# Side-chain preferences at a minibinder interface with yeast sulfiredoxin

The starting design is a helical minibinder of 82 residues, modelled with its first two helices against sulfiredoxin from *Saccharomyces cerevisiae*. All structures and binding outcomes here are computed predictions, with no experiment behind them.

Target sequence: MSLQSNSVKPTEIPLSEIRRPLAPVLDPQKIDAMVATMKGIPTASKTCSLEQAEAAASAGELPPVDVLGVRVKGQTLYYAFGGCHRLQAYDRRARETQNAAFPVRCRVLPATPRQIRMYLGSSLDIE

Starting design: SSYRSDLLFLLLSLMAIMPVSEKELYRIVRKVIRHMHNDEEISRKDMRRFIRLARRFLKENPGLFSPSERREFREALDRLEQ

Co-folded model of the target and the binder:
């Protein structure tokens, strides 16, 4: 039933394939810092020390976005589970590179339809 | 980090098995999810409430967990409470 997420290797999923059901509460300075990180420019923020920013900028990567993957009729649907600021940074990069399918570094966590409904906050008739 | 990993494990486990009738636990689970969604730390008060309600759920529902699941769940809670 449970899965230890620390053993899952990151993978890339096109930004256009990631569903983002929860309304974000956004801090523009965090988005700016993350875009700078993706471009190799270290920038500290409220939640990211300068040391952490320097390490991430050196690699040109953001921490992987956790994504719930649910199988529906032979297809996998992807729901972002956190990472709202990182996804906004990816949105900006997608616009800058004219690539709506900009690759997002993700950690895919298998989920059941019940877990998705509980995540979305929908009333549950378990199917 | 092991903090985020433990929290994610606990949330996914609860979302798999927690009945909607567990209103208090569900409300705090939703609050924790919203904080993780925004990449925010969870207040010490809210974390203590989450842990307390999750421990009560584990204790009151022994049949919903296998022995290994119960141990893993309890250990994750212990690490978060440290």
């Amino acid at each position: 039933m449970s899965l230890q997420s620390n053993s899952v290797k990151p993978t890339e999923i096109p930004l256009s394939e990631i569903r983002r059901p929860l309304a974000p509460v956004l801090d523009p300075q965090k988005i700016d810092a993350m875009v700078a990180t993706m471009k190799g420019i270290p920038t500290a923020s409220k939640t990211c020390s300068l040391e952490q920013a320097e390490a991430a900028a050196s690699a040109g990567e953001l921490p992987p976005v956790d994504v719930l993957g649910v199988r529906v009729k032979g297809q996998t649907l992807y729901y972002a589970f956190g990472g709202c600021h990182r996804l906004q940074a990816y949105d900006r990069r997608a616009r800058e590179t004219q690539n709506a399918a900009f690759p997002v570094r993700c950690r895919v966590l298998p989920a059941t339809p019940r877990q998705i409904r509980m995540y979305l906050g929908s009333s549950l008739d378990i199917e | 980090s092991s903090y985020r990993s433990d929290l994610l494990f606990l949330l996914l486990s609860l979302m798999a098995i927690m009945p909607v009738s567990e209103k208090e636990l569900y409300r705090i689970v939703r609050k924790v999810i919203r904080h993780m969604h925004n990449d925010e730390e969870i207040s010490r008060k809210d974390m203590r409430r989450f842990i307390r309600l999750a421990r009560r759920f584990l204790k009151e529902n022994p049949g919903l967990f296998s022995p290994s699941e119960r141990r893993e769940f309890r250990e994750a809670l212990d690490r978060l409470e440290q």

Residues belong to the binder unless assigned to the target. On helix 1, Leu8, Leu12 and Met15 cover a hydrophobic patch formed by target Phe81, Leu109, Met118 and Tyr119, while Arg4 pairs with target Asp66. Helix 2 adds Ile33 to that patch and ends with His37 and Asn38 beside target Cys84. In the following loop, Asp39 forms a salt bridge with target Arg86. Each round mutates the best design so far, called the template.

## 1. Positions 16, 17 and 26

The predicted effect on binding of glutamate in place of Ala16, tyrosine in place of Ile17 and glycine in place of Tyr26 is a reduction. Glu16 adds a hydrogen bond to target Thr112, and Tyr17 remains peripheral. Gly26 gives up packing and hydrogen bonding with target Met118, and its flexibility may also destabilize helix 2.

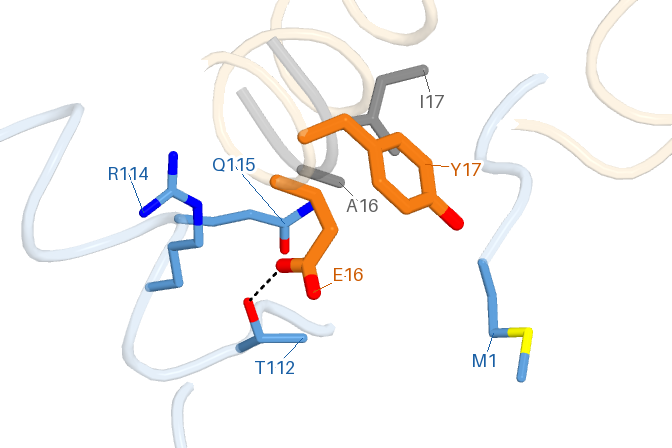
Glutamate in place of Ala16 and tyrosine in place of Ile17 (old side chains gray, new orange), with target Thr112, Arg114 and Gln115 in blue. These views use one predicted model apiece and draw its polar contacts as dashes; a bond that most other predictions lack is treated as absent in the text.

## 2. Positions 9, 26 and 39

With tyrosine in place of Phe9, valine in place of Tyr26 and glutamate in place of Asp39, binding is likely to be comparable. The longer Glu39 keeps the salt bridge and also reaches target Gly83 and His85. Tyr9 still meets target Leu3, but Val26 only grazes target Met118. Gain and loss may cancel, and the template stands.

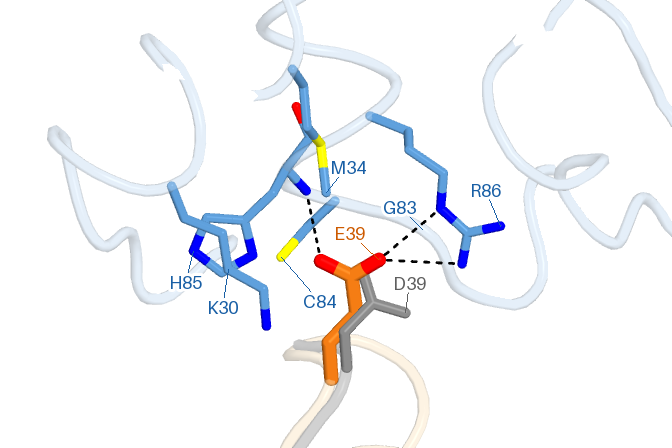
Glutamate in place of Asp39, beside target Gly83, His85 and Arg86.

## 3. Positions 37 and 39

On this prediction, tyrosine in place of His37 and glutamate in place of Asp39 would make binding stronger. Tyr37 loses histidine's hydrogen bond to target Leu22, but its larger ring extends the packing to target Pro24 and Gly82. Glu39 again hydrogen-bonds to target His85. Fuller coverage of these loops plausibly explains the gain, although neither mutation is tested alone. Both enter the template.

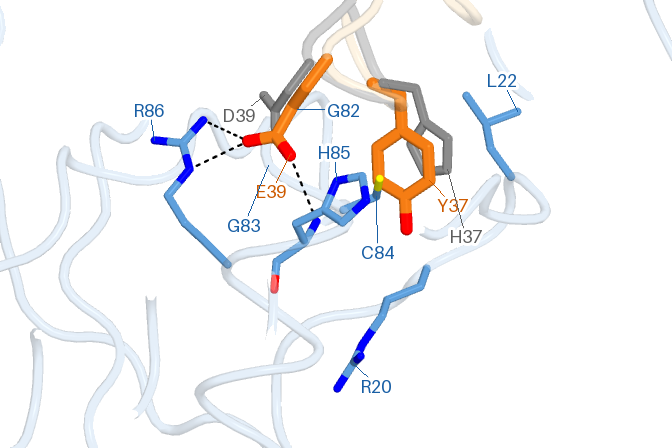
Tyrosine in place of His37 and glutamate in place of Asp39, with target Leu22, Cys84, His85 and Arg86.

## 4. Positions 26, 30 and 72

The variant with leucine in place of Tyr26, histidine in place of Arg30 and arginine in place of Glu72 maintains its predicted affinity. Leu26 largely withdraws from target Met118, perhaps offset by His30 hydrogen-bonding to target Met118, Ser122 and Asp125. Arg72 hardly reaches the target. The template is unchanged.

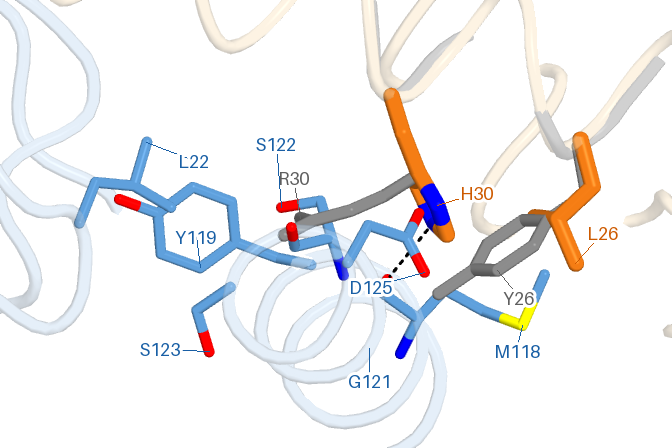
Histidine in place of Arg30 and leucine in place of Tyr26, near target Met118, Ser122 and Asp125.

## 5. Positions 34 and 37

Lysine in place of Arg34 and glycine in place of Tyr37 are evaluated next, and the result is a far looser predicted binder. It cannot be placed reliably on the target. Since Arg34 has no stable contact in the template, the likelier cause is glycine, which removes the ring lying against target Leu22, Pro24, Gly82 and Cys84.

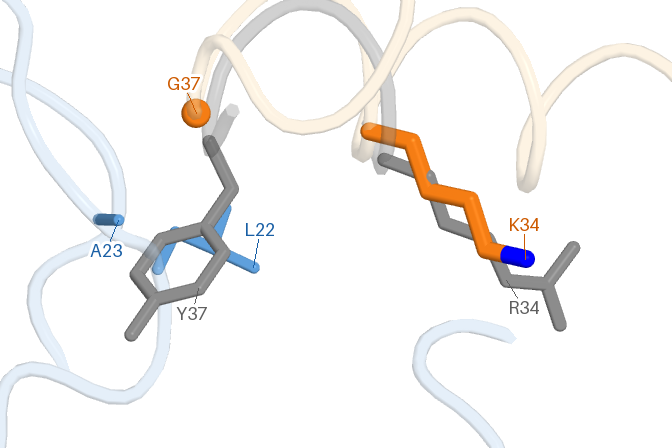
Glycine in place of Tyr37 and lysine in place of Arg34, near target Leu22 and Ala23, with the template superimposed on the new pose.

## 6. Positions 9, 39 and 72

If glutamine is introduced in place of Phe9, threonine in place of Glu39 and asparagine in place of Glu72, binding is expected to weaken slightly. Short, uncharged Thr39 loses the links to target His85 and Arg86, a plausible cost. Gln9 rests on target Met1, while position 72 stays off the interface.

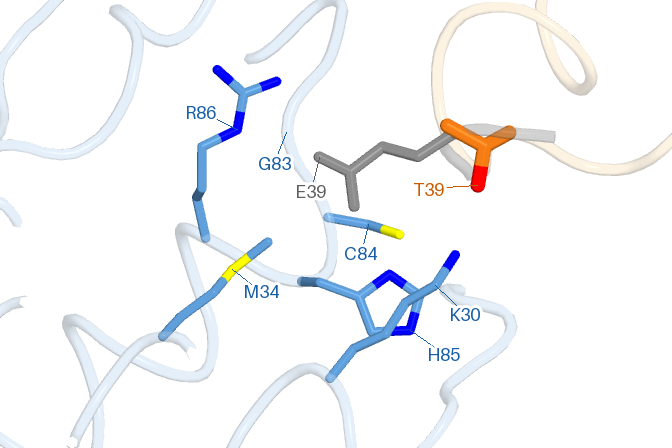
Threonine in place of Glu39, with target Lys30, His85 and Arg86.

## 7. Positions 5, 8 and 26

The computed effect of aspartate in place of Ser5, isoleucine in place of Leu8 and leucine in place of Tyr26 is neutral. Asp5 gains a salt bridge to target Arg107, possibly balanced by Ile8 losing target Leu109 and Leu26 shifting from target Met118 to target Ile126. None is carried forward.

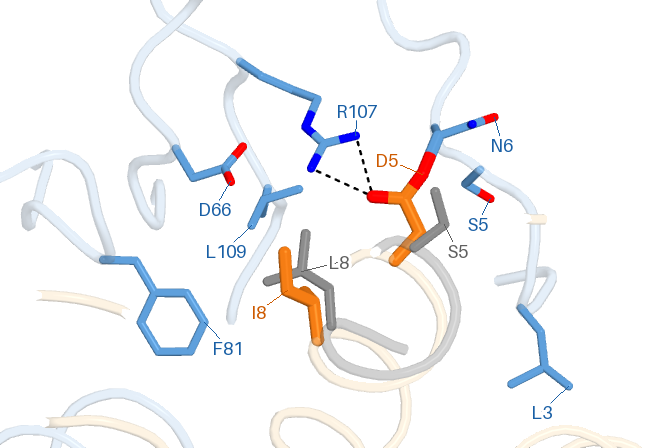
Isoleucine in place of Leu8 and aspartate in place of Ser5, with target Phe81, Arg107 and Leu109.

## 8. Positions 1, 5 and 38

With glutamine in place of both Ser1 and Ser5, and leucine in place of Asn38, binding is likely to be poorer. The glutamines largely preserve the serines' contacts. Leu38 still touches target Val25 but lacks the amide that hydrogen-bonds to its backbone, and it leaves target Pro24 and Cys84. These losses probably matter most.

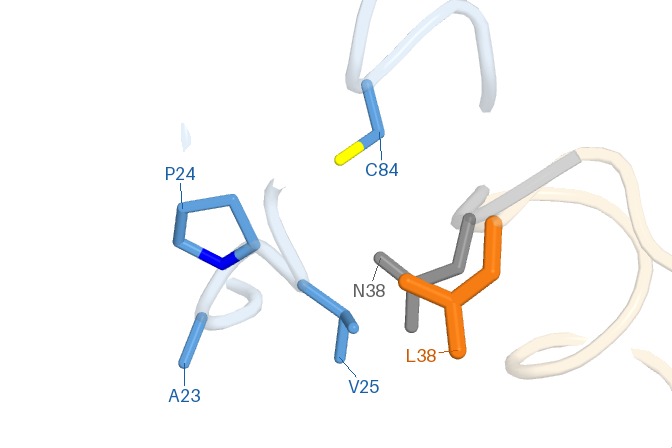
Leucine in place of Asn38, beside target Pro24, Val25 and Cys84.

## 9. Positions 19, 38 and 72

On this prediction, aspartate in place of Pro19, tyrosine in place of Asn38 and glutamine in place of Glu72 would make binding much weaker. No dependable pose emerges, so contacts cannot explain the result. Tyrosine may be too bulky for the site beside target Val25, or losing proline may loosen the loop after helix 1.

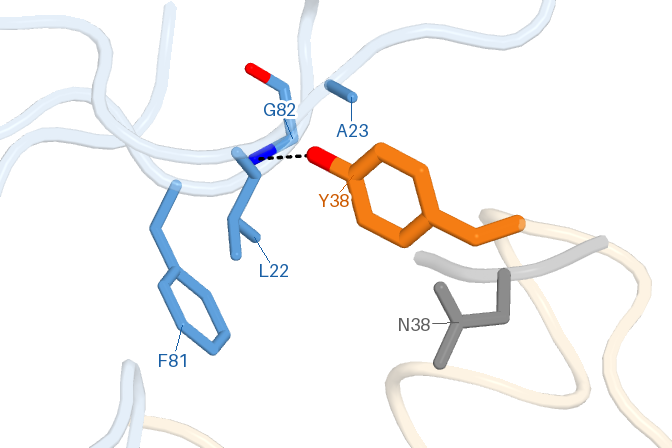
Tyrosine in place of Asn38, near target Leu22 and Phe81, with the template superimposed on the new pose.

## 10. Positions 30, 36 and 37

For the variant with lysine in place of Arg30, asparagine in place of Met36 and glutamine in place of Tyr37, predicted affinity decreases. Lys30 pairs with target Asp125, and Asn36 hydrogen-bonds to the backbone of target Phe81. Gln37 keeps the backbone bond to target Cys84, but its packing shrinks to target Leu22. The added polar contacts seem a poor substitute for the ring.

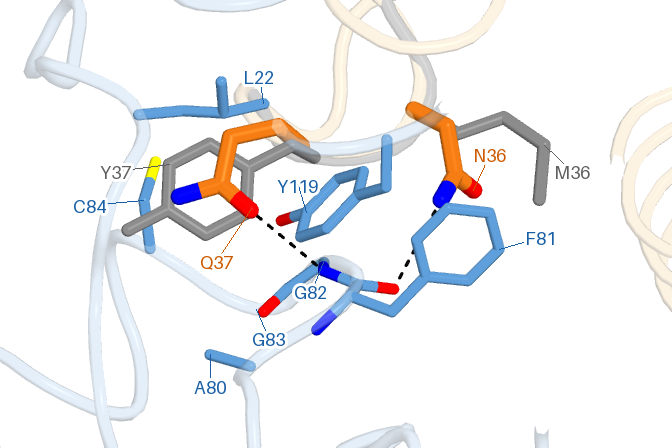
Glutamine in place of Tyr37 and asparagine in place of Met36, with target Leu22, Phe81 and Cys84.

## 11. Positions 15, 26 and 40

Leucine in place of both Met15 and Tyr26, evaluated with glutamine in place of Glu40, gives a slightly looser predicted binder. Leu15 no longer reaches target Phe81, and Leu26 touches target Met118 without tyrosine's hydrogen bond. Either could contribute, whereas position 40 remains marginal.

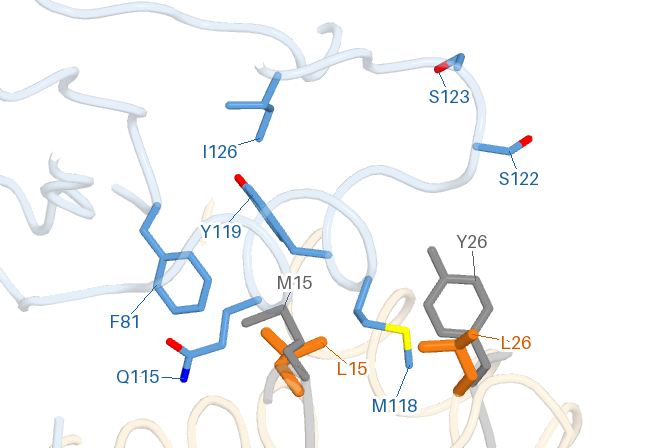
Leucine in place of Met15 and Tyr26, with target Phe81, Met118 and Tyr119.

## 12. Positions 23 and 30

If arginine is introduced in place of Lys23 and histidine in place of Arg30, binding is expected to stay about the same. Neither side chain at position 23 engages the target steadily. His30 bonds to the backbone of target Met118 instead of target Tyr119, apparently an even exchange. The template is retained.

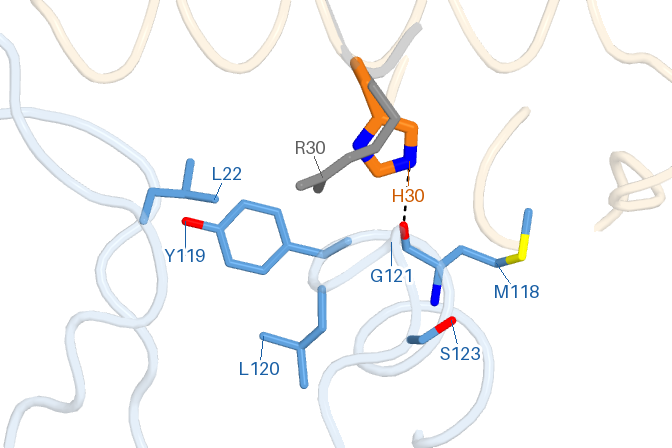
Histidine in place of Arg30, beside target Met118 and Tyr119.

## 13. Positions 5, 8 and 50

The predicted effect of aspartate in place of Ser5, isoleucine in place of Leu8 and leucine in place of Phe50 is a slight improvement. Asp5 again pairs with target Arg107, and this time Ile8 keeps both target Phe81 and Leu109. The difference from round 7 could reflect the retained Tyr26 or an indirect effect of Leu50, which lies off the interface. All three mutations join the template.

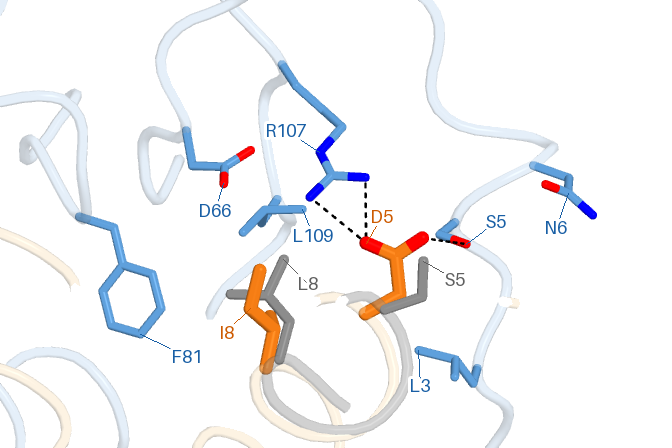
Isoleucine in place of Leu8 and aspartate in place of Ser5, near target Phe81, Arg107 and Leu109.

## 14. Positions 15, 23 and 72

With leucine in place of Met15 and arginine in place of both Lys23 and Glu72, binding is likely to be far poorer. The binder's placement becomes uncertain. Of the replaced residues only Met15 sits firmly in the interface, and each mutation has appeared earlier with little or no penalty, so the size of the drop is unexplained.

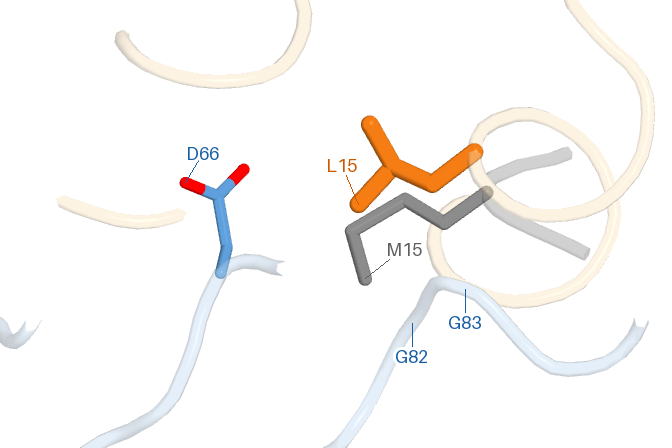
Leucine in place of Met15, near target Asp66, Gly82 and Gly83, with the template superimposed on the new pose.

## 15. Positions 9, 30 and 72

On this prediction, tryptophan in place of Phe9, histidine in place of Arg30 and arginine in place of Glu72 would make binding weaker. The bulkier Trp9 finds nothing beyond target Leu3, and Arg72 only brushes the target. Hydrogen bonds from position 30 to target Tyr119 and from Tyr26 to target Met118 disappear. Both also vanish in the neutral round 12, leaving the cause unclear.

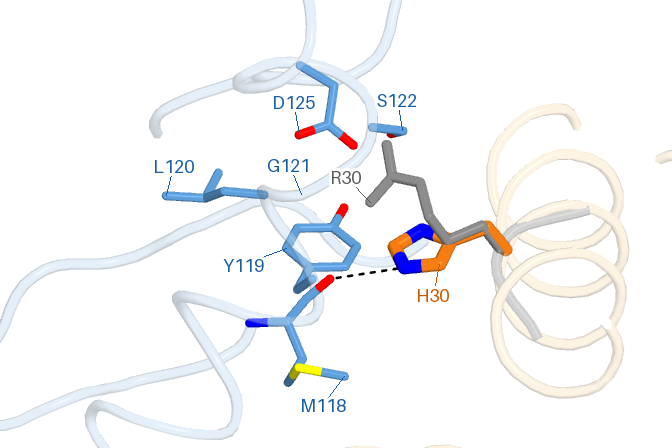
Histidine in place of Arg30, with target Met118, Tyr119 and Ser122.

## 16. Positions 15, 30 and 36

For the variant with leucine in place of Met15, histidine in place of Arg30 and isoleucine in place of Met36, predicted affinity increases slightly. Leu15 again loses target Phe81, but Ile36 settles against that residue, which Met36 only skims, and may compensate. His30 keeps the backbone hydrogen bond to target Met118 while losing that to target Tyr119. All three mutations are kept.

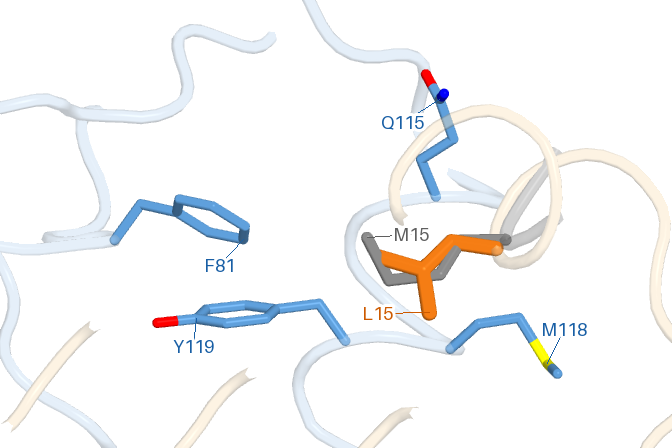
Leucine in place of Met15, with target Phe81, Gln115, Met118 and Tyr119.

## The resulting design and the target's preferences

The best design combines rounds 3, 13 and 16, carrying Asp5, Ile8, Leu15, His30, Ile36, Tyr37, Glu39 and Leu50. Its interface is modelled with confidence, and its predicted binding is far better than the starting design's.

Final design: SSYRDDLIFLLLSLLAIMPVSEKELYRIVHKVIRHIYNEEEISRKDMRRLIRLARRFLKENPGLFSPSERREFREALDRLEQ

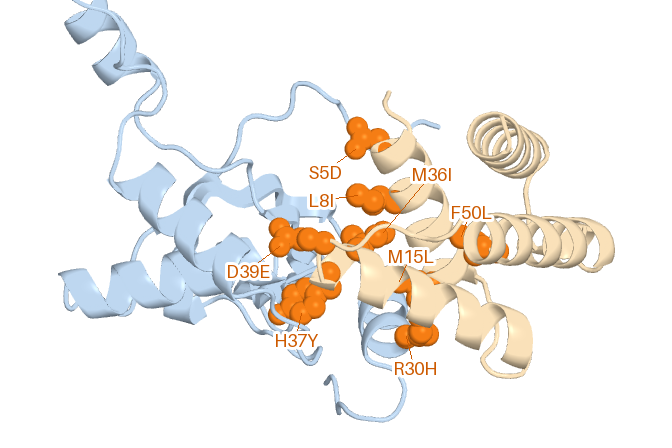
The final complex, with the target pale blue, the binder pale orange and side chains that differ from the start as orange spheres.

Because mutations always come in groups, individual preferences remain inferences. The predictions most clearly favor a close fit around target Cys84: tyrosine at position 37 for broad packing, asparagine at 38 to bond with the backbone of target Val25, and glutamate at 39 to reach target His85 and Arg86.

They also favor aliphatic side chains at positions 8, 12, 15, 33 and 36 over the patch around target Phe81 and Tyr119, bordered by Arg4 and Asp5 opposite target Asp66 and Arg107. Near target Met118, tyrosine suits position 26, although leucine and valine appear in neutral variants, and position 30 accepts arginine or histidine as a hydrogen-bond donor.

The predictions disfavor variants with glycine at 26 or 37, glutamine at 37, leucine or tyrosine at 38 and, mildly, threonine at 39. Leucine at 15 appears to depend on context, accompanying a gain only when His30 and Ile36 come with it.